# Nanobody design against a peptidyl-prolyl isomerase

The target is a peptidyl-prolyl cis-trans isomerase from a candidate division Zixibacteria bacterium.

Target sequence: MNVDCHYTLWLADSTGLVKGDKIDSSHDRPGSFKCQIGVRLILGWSEGMIGMKEGGTRRLLVPWKLGYGERGAGGAIPGKTNLIFEIDFLKAM

Starting nanobody, numbered sequentially along the chain: QVQLQESGGGLVQAGGSLRLSCTYSGQTSLITAMGWFRQAPGKERETVATIVMISGGTQYADAVKGRFTISRDNAKDTVYLEMNSLKPEDTAVYYCASIPITPYVDPEFNWGQGTQVTVSS

Here is the predicted structure of the unmutated complex.
Amino acid sequence: MNVDCHYTLWLADSTGLVKGDKIDSSHDRPGSFKCQIGVRLILGWSEGMIGMKEGGTRRLLVPWKLGYGERGAGGAIPGKTNLIFEIDFLKAM
Amino acid sequence: QVQLQESGGGLVQAGGSLRLSCTYSGQTSLITAMGWFRQAPGKERETVATIVMISGGTQYADAVKGRFTISRDNAKDTVYLEMNSLKPEDTAVYYCASIPITPYVDPEFNWGQGTQVTVSS
């Protein structure tokens, strides 16, 4: 399924419940984030978007094993770091 | 497209200091984080320091903590690496990179050409 959405990404603390450093937001760029569920996305996204409705907003608490794992991402996201996303589902395409 | 240009490398004696500069341009709204990386002969490229563009949050490799500082000048679209107390082990080609952190599994880095840092005893 192809989707059109906006998101904001924070690092989370060791509990996974408290927002830490803000890493990225599609709101700060032209356009929206378009993706295909299950294609190259971190597992927490592919699982966490199931059942979202157009116009809905969802907070995803993503344990590091469903995020970027032991490796992290580019050094900017450390390994074994939990994530919090807030996702605005704009439409299915 | 993001374009990166490093400068400031050179030859320095152990214990000395250098400041590397990386000027970025193009589609800069796509830049989530910037980083400095290095590759010594016969070794894999390794992370040295990163900075998150939105928050200014930084990460450092253990080998450089307390000696190196990454910083950003928003007015000049430039990221710096201040390197102090340099050791011969810091000898490497240093690369600037932009790091587009998104919900995808692997970020697609944009790399500069690299600048040589050589630390002599």

Every structure and binding effect described here is computed, not measured.

## CDR1 and residues in the other loops

Step 1. If you tried L30R and T32M in the binder's CDR1, what outcome would you anticipate?

Prediction: An improvement. Met32 keeps threonine's contacts with target Ile23 and Asp24, and its longer, nonpolar side chain also reaches Ile77. Leu30 only grazed target Arg29, and Arg30 has no steady partner. Binder Ile54 gains contacts, while Thr50 and Ser55 lose hydrogen bonds. Extra packing may explain the gain, though neither mutation is isolated. Both enter the baseline, the best design so far.

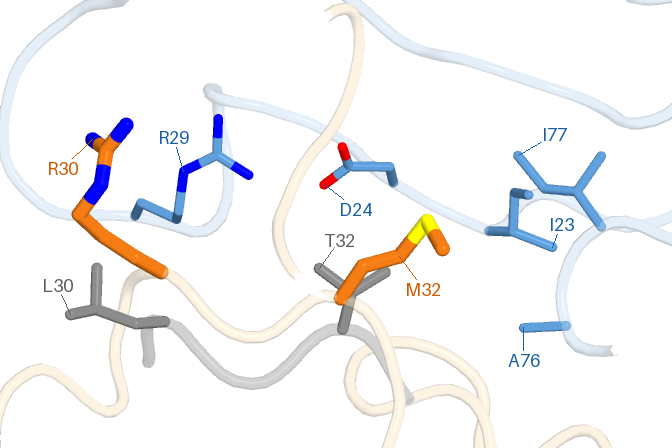
T32M and L30R near target Ile23, Asp24, Arg29 and Ile77, with old side chains gray, new ones orange and target residues blue. The close-ups each come from a single predicted structure, whose polar contacts are dashed; the description keeps to bonds found in a majority of the models.

Step 2. With Q59L in CDR2 and F109S in CDR3, does the binder still hold on as well?

Prediction: No, it holds on far less well. Binder position 59 makes only glancing contacts either way, including target Gly75 and Pro78. Phe109 lay against target Ala73 and Gly74, which the small serine no longer steadily reaches. Uncovering that patch could contribute, but so could Leu59. The baseline stays.

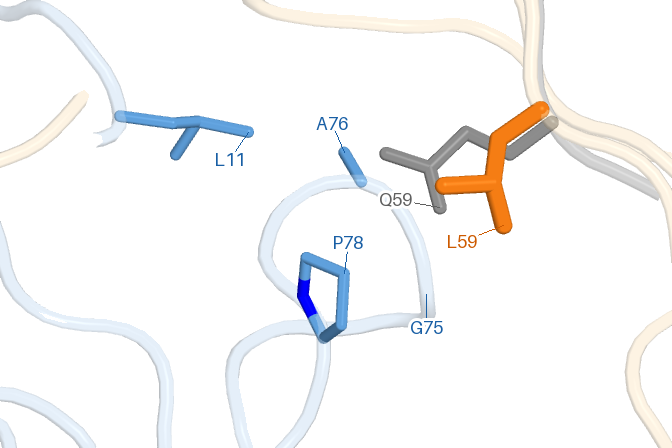
Q59L beside target Leu11, Gly75, Ala76 and Pro78.

Step 3. In which direction do S29D in CDR1 and Y104R in CDR3 shift affinity?

Prediction: Sharply downward. Ser29 only brushed target Arg29 and Pro30, whereas Asp29 hydrogen-bonds through its backbone to the first and rests against the second. Tyr104 covered target Phe33, Arg40 and Leu41. Arg104 keeps Phe33 and bonds to the Lys34 backbone, but gives up the other packing and brings positive charge close to Arg40. Either mutation could be responsible, and both are dropped.

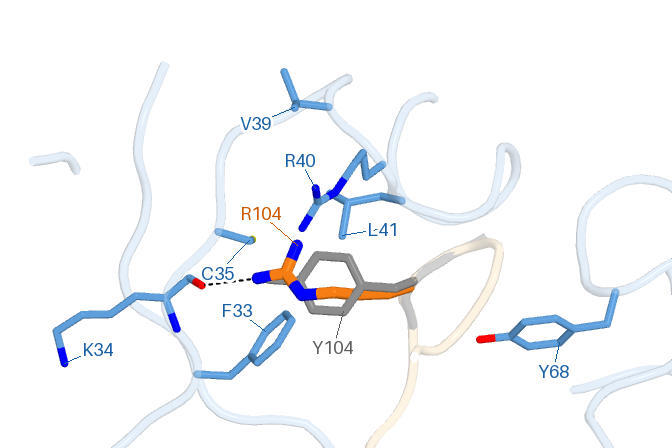
Y104R among target Phe33, Lys34, Arg40 and Leu41.

## CDR2 and other loop positions

Step 4. Is binding stronger or weaker with T50I and I54H, both in CDR2?

Prediction: Much weaker. In the baseline, Thr50 sits against target Gly75 and Ala76, and Ile54 against Lys22, Ile23, Asp24 and Asp28. The mutations remove a hydroxyl at one site and put a polar ring at the other. The variant cannot be placed reliably on the target, so no new contacts can explain the loss. It is set aside.

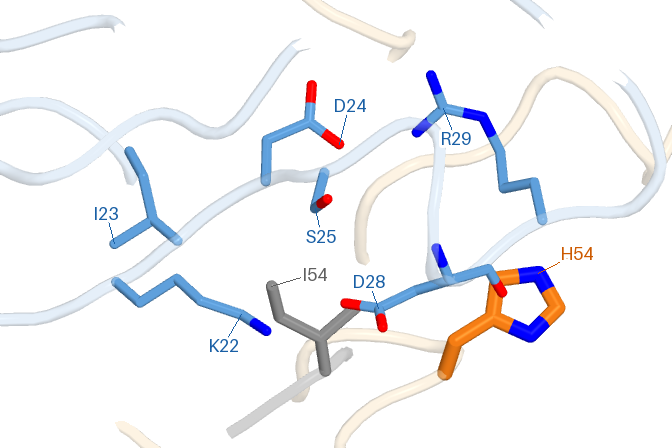
I54H with target Lys22, Ile23, Asp24 and Asp28.

Step 5. What is the binding consequence of S29N alone in CDR1?

Prediction: Greatly reduced binding. Asparagine, like serine, only skims target Arg29 and Pro30, and binder Ile54 loses touch with target Asp28. These small differences do not explain so large a drop. Position 29 is evidently sensitive, so Asp29 may have contributed in step 3. Serine stays.

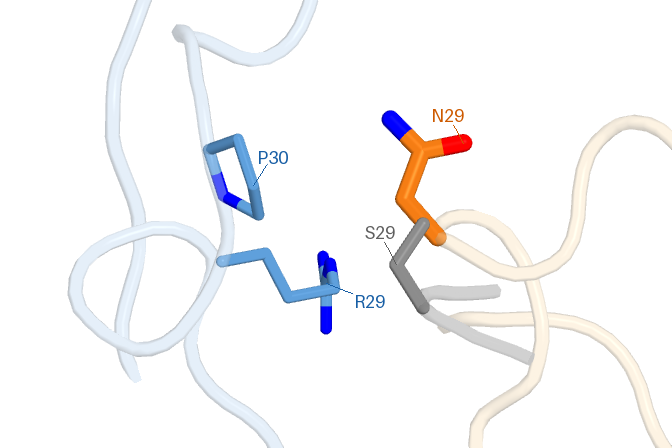
S29N next to target Arg29 and Pro30.

Step 6. How should a variant with T50V and S55L in CDR2 and Y104S in CDR3 rank against the baseline?

Prediction: Far below it. Thr50, beside target Gly75 and Ala76, and Ser55, loosely near Lys22, both lose hydroxyls. Position 104 loses the ring that covered target Phe33, Arg40 and Leu41. No dependable bound arrangement emerges, so the cause remains open, and none of the mutations is kept.

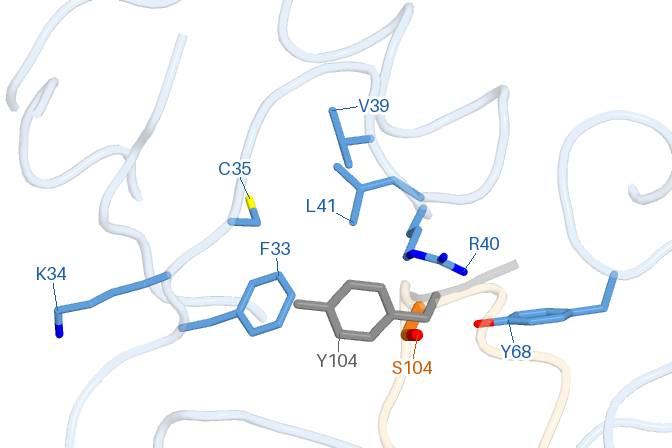
Y104S with target Phe33, Arg40, Leu41 and Tyr68.

Step 7. What would you anticipate from P100L in CDR3?

Prediction: An improvement. Pro100 had no steady contact, and Leu100 only lightly touches target Asp24 and Arg29. Elsewhere, binder Thr50 regains its hydrogen bond to the target's Gly75 backbone and Ser55 its bond to Asp21, although Met32 loses Ile77. Proline restricts the backbone, so replacing it may let the loops settle better. Leu100 joins the baseline.

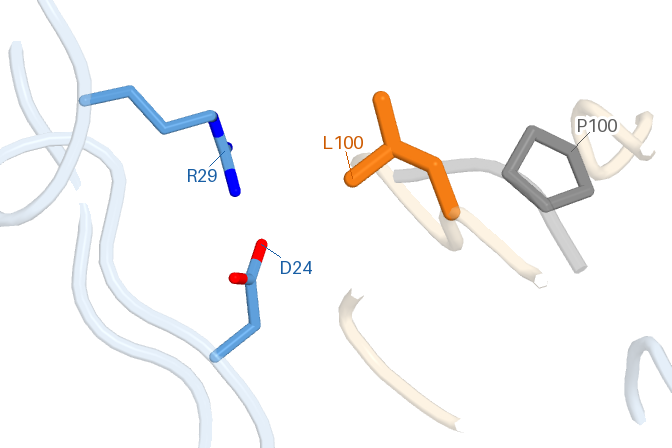
P100L near target Asp24 and Arg29.

Step 8. Does the binder hold on as well with S55F in CDR2?

Prediction: No, it holds on less well. Ser55 hydrogen-bonded to target Asp21. Phenylalanine leans on Asp21 and Ile23 but cannot make that bond, and neighboring binder Ile54 trades target Lys22 and Asp24 for Ile23. A small hydroxyl seems to suit this acidic spot better than a bulky ring. Ser55 remains.

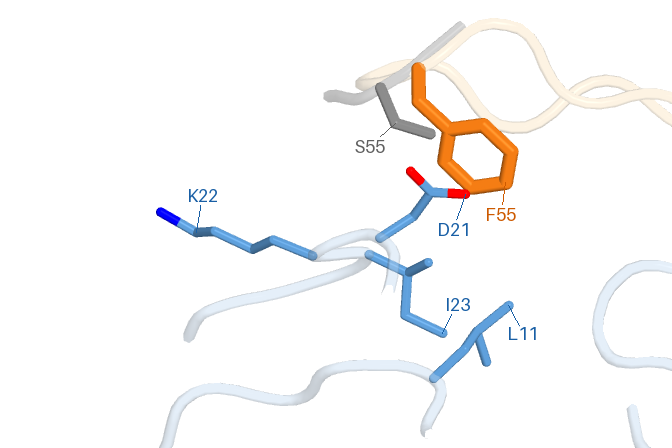
S55F beside target Asp21, Lys22 and Ile23.

## CDR1 and its CDR2 and CDR3 partners

Step 9. Which way does affinity move with S29Y in CDR1 plus Y104R and F109I in CDR3?

Prediction: Neither way; it is likely about unchanged. Tyr29 extends serine's contact with target Arg29 to Pro30. Arg104 again keeps target Phe33 and bonds to the Lys34 backbone while releasing Arg40 and Leu41. Ile109 loses phenylalanine's contact with target Gly74, and binder Asp106 gains a salt bridge with Arg40. Gains and losses may cancel, but Arg104 is tolerated in this company. The baseline is unchanged.

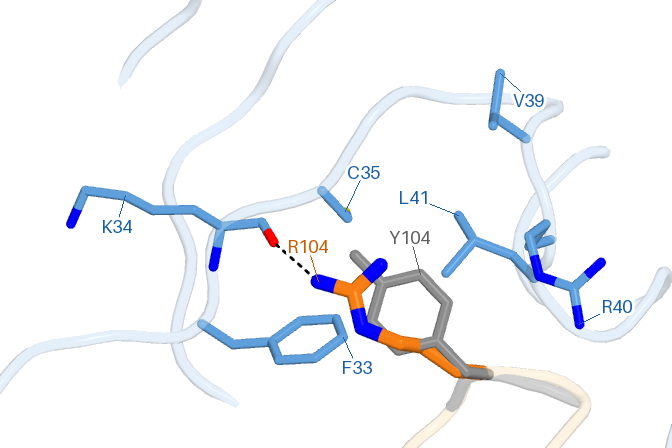
Y104R near target Phe33, Lys34, Arg40 and Leu41.

Step 10. Is binding stronger or weaker with S29Y, R30L and M32T, all in CDR1?

Prediction: Stronger. Tyr29 again spans target Arg29 and Pro30, surfaces that suit a flat aromatic ring. Leu30 removes a positive charge that sat close to target Arg29, and Thr32 touches Ile23 and Asp24 as methionine did. Added packing and relieved repulsion are both plausible, and cannot be separated. All three mutations are carried forward, which undoes step 1: an early gain need not remain useful as the design changes.

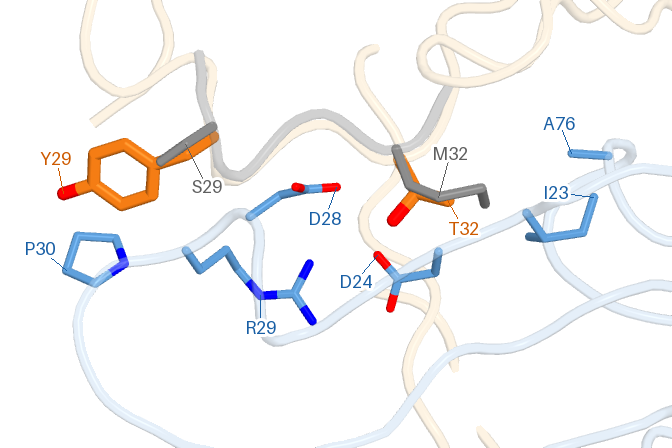
M32T and S29Y with target Ile23, Asp24, Arg29 and Pro30.

Step 11. What do Y29S in CDR1, I54S in CDR2 and I99P in CDR3 do to binding?

Prediction: They reduce it greatly. Ser29 gives up the ring's hold on target Arg29 and Pro30. Ser54 exchanges isoleucine's packing against target Lys22 and Asp24 for a hydrogen bond to the Lys22 backbone. Pro99 still meets target Gly74 but could constrain its loop. Lost side-chain surface is a reasonable, unproven explanation. The baseline stands.

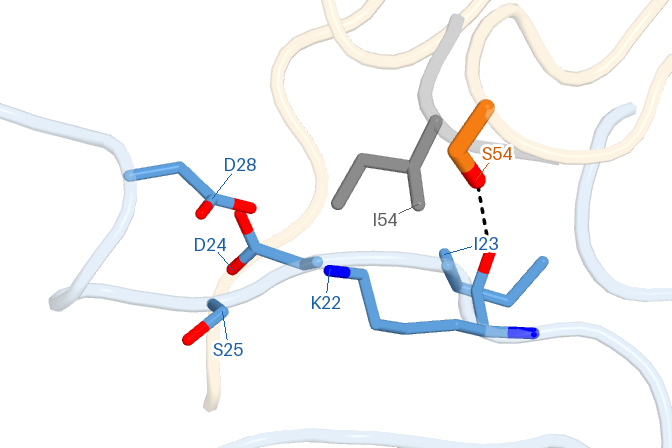
I54S alongside target Lys22, Ile23 and Asp24.

## Around CDR3

Step 12. Where does a variant with L100R and F109Y, both in CDR3, rank?

Prediction: About level with the baseline. Leu100 only grazed target Arg29, and arginine now puts a like charge nearby. Tyr109 preserves the aromatic contact with target Gly74, and binder Pro107 picks up Ala73. Any repulsion appears small or offset. Neither mutation is adopted.

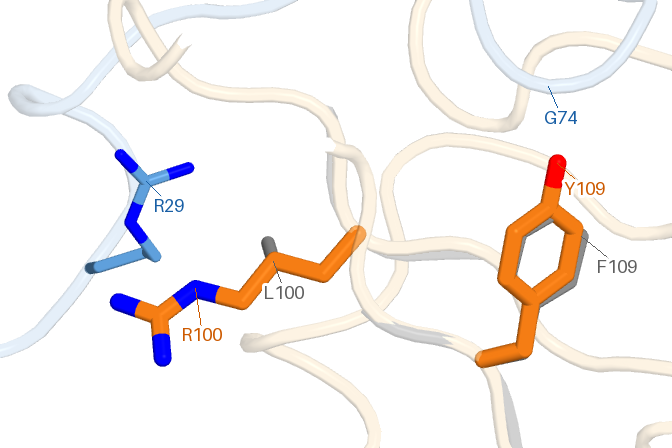
F109Y and L100R with target Gly74 and Arg29.

Step 13. What outcome would you expect from L30D in CDR1 with I101Y and V105W in CDR3?

Prediction: A steep decline. Asp30, like leucine, hardly meets target Arg29. Tyr101 keeps isoleucine's contacts with target Ala73 and Ile77 and adds more, including hydrogen bonds to the Ala73, Gly74 and Ala76 backbone. Trp105 keeps the backbone bond to target Arg40 but swaps Ile42 for Tyr68.

Meanwhile, binder Ile99 and Phe109 lose target Gly74, and Thr50 loses its bond to Gly75. The larger rings may displace their neighbors, so new contacts alone are a poor guide. The variant is discarded.

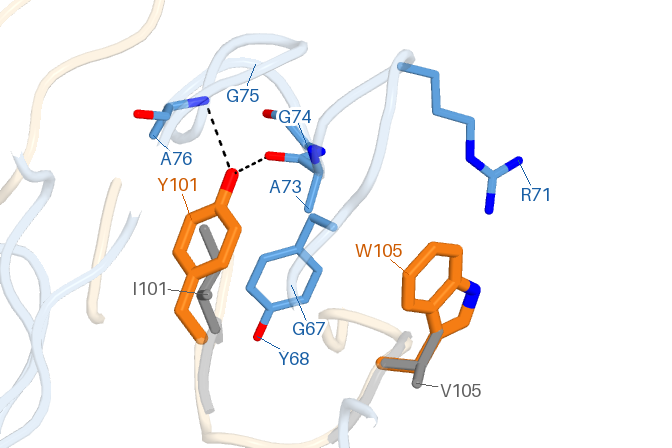
I101Y and V105W near target Tyr68, Ala73, Gly74 and Ala76.

Step 14. Does the binder hold on as well with only Y104L in CDR3?

Prediction: Yes, about as well. Leucine retains tyrosine's contacts with target Phe33 and Arg40 but misses Leu41. Binder Thr102 and Val105 add packing against Phe33 and Arg40, respectively. The ring and hydroxyl therefore seem dispensable when a sizeable nonpolar group replaces them. With no gain, Tyr104 stays.

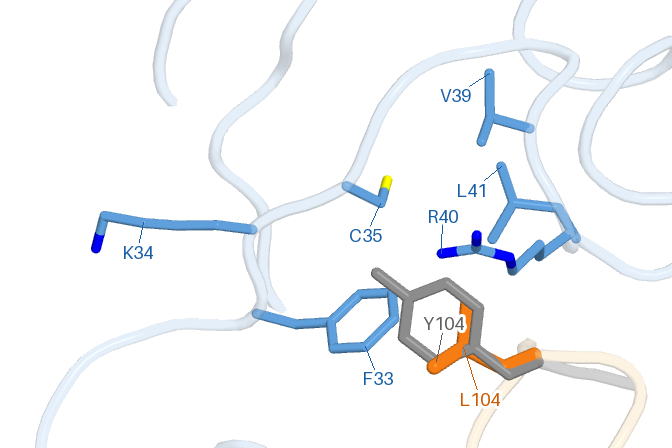
Y104L among target Phe33, Arg40 and Leu41.

Step 15. In which direction do V105T and D106R in CDR3 shift affinity?

Prediction: Neither; it likely stays about the same. Threonine, similar in shape to valine, keeps the backbone bond to target Arg40 and the contact with Ile42, and adds another bond to the Arg40 backbone. Binder position 106 has no steady partner with either charge, which may be why the reversal is tolerated. The baseline is retained.

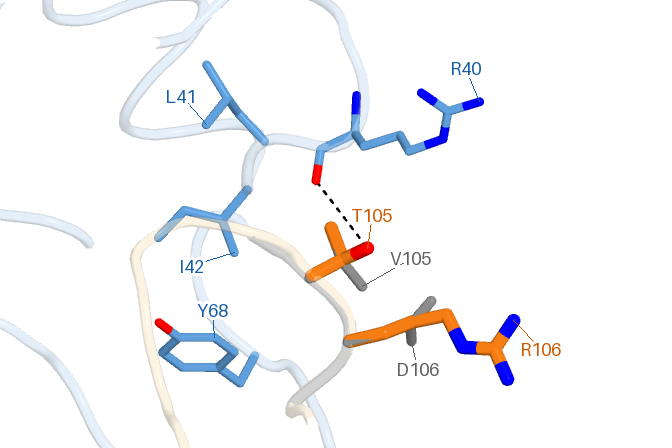
V105T and D106R near target Arg40, Leu41 and Ile42.

Step 16. Is binding stronger or weaker with Y29R in CDR1, Q59Y in CDR2 and P103F in CDR3?

Prediction: Much weaker. The binder's new Arg29 keeps target Pro30 but loses the target's Arg29. Tyr59 gives up glutamine's contacts with target Ala76 and Pro78. Pro103 occupied a pocket of target Tyr7, Phe33, Trp45 and Phe85, with a backbone bond to Ile42. Phe103 keeps all this and adds packing against Cys35, Leu41 and Ile42. Crowding in the pocket or the losses outside it could be responsible. Nothing is carried forward.

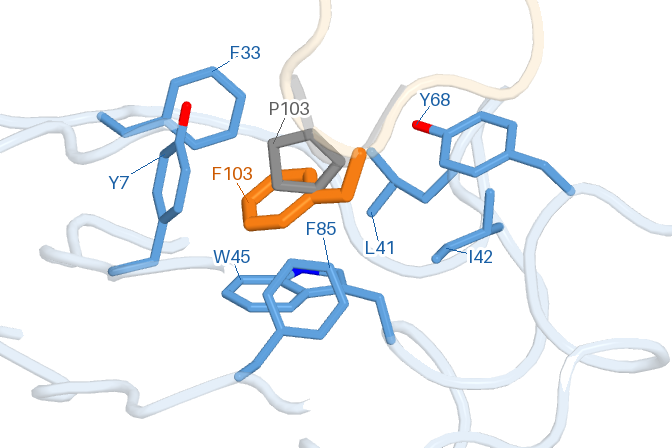
P103F amid target Tyr7, Phe33, Trp45 and Phe85.

Step 17. What is the consequence of G57E in CDR2 with P103F and Y104M in CDR3?

Prediction: Greatly reduced binding. Gly57 just brushed target Asp21, whereas Glu57 presses a like charge against it. Phe103 again makes wider pocket contacts than proline, and Met104 keeps target Arg40 and Leu41 but loses Phe33. Binder Ser55 loses its hydrogen bonds to target Asp21 and Lys22, and Thr102 its bond to Tyr68. Phe103 recurs in a large drop, which is suggestive, but repulsion at Asp21 is also plausible. The baseline holds.

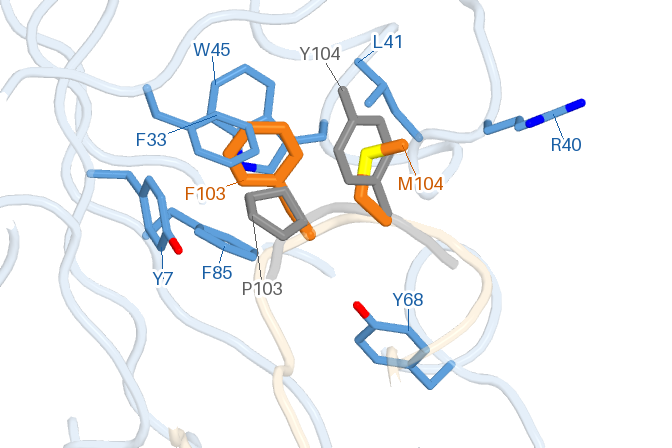
P103F and Y104M with target Tyr7, Phe33, Arg40, Leu41 and Trp45.

## What this target wants from a binder

The best design comes from step 10. It differs from the start only by S29Y and P100L, yet is predicted to bind far better, with a confidently modelled interface.

Its sequence: QVQLQESGGGLVQAGGSLRLSCTYSGQTYLITAMGWFRQAPGKERETVATIVMISGGTQYADAVKGRFTISRDNAKDTVYLEMNSLKPEDTAVYYCASILITPYVDPEFNWGQGTQVTVSS

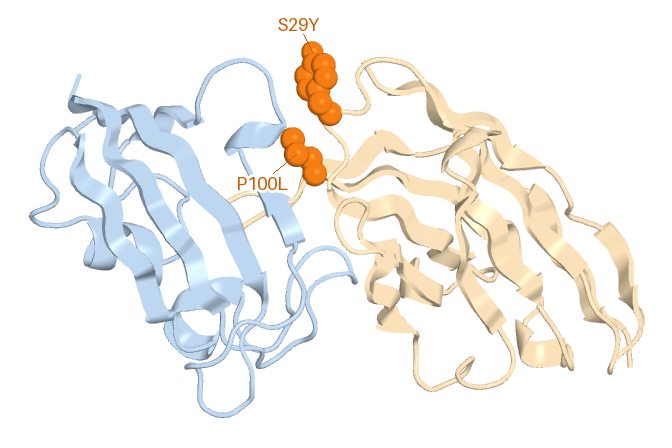
The whole final complex, with the target pale blue, the binder pale orange and side chains that differ from the start as orange spheres.

The predictions favor a CDR3 that seats Pro103 in the target's aromatic pocket, held by backbone bonds from Thr102, Pro103 and Val105 to target Tyr68, Ile42 and Arg40. Binder position 104 suits tyrosine or leucine against target Phe33, and position 105 suits valine or threonine. Leucine is preferred to proline at 100. Ile99, Ile101 and an aromatic residue at 109 cover the target's Ala73–Ile77 loop.

In CDR1, they favor Tyr29 over target Arg29 and Pro30, with Leu30 and Thr32. In CDR2, they favor keeping Thr50 bonded to target Gly75, Ile54 against Lys22 and Asp24, Ser55 bonded to Asp21, and Gln59 against Ala76 and Pro78.

The clearest changes to avoid are asparagine at binder position 29 and phenylalanine at 55, each predicted to weaken binding on its own. Large rings at 101, 103 or 105, replacements at 50, 54 or 59, and negative charge at 57 also fare poorly in the predictions, though only in combination with other mutations.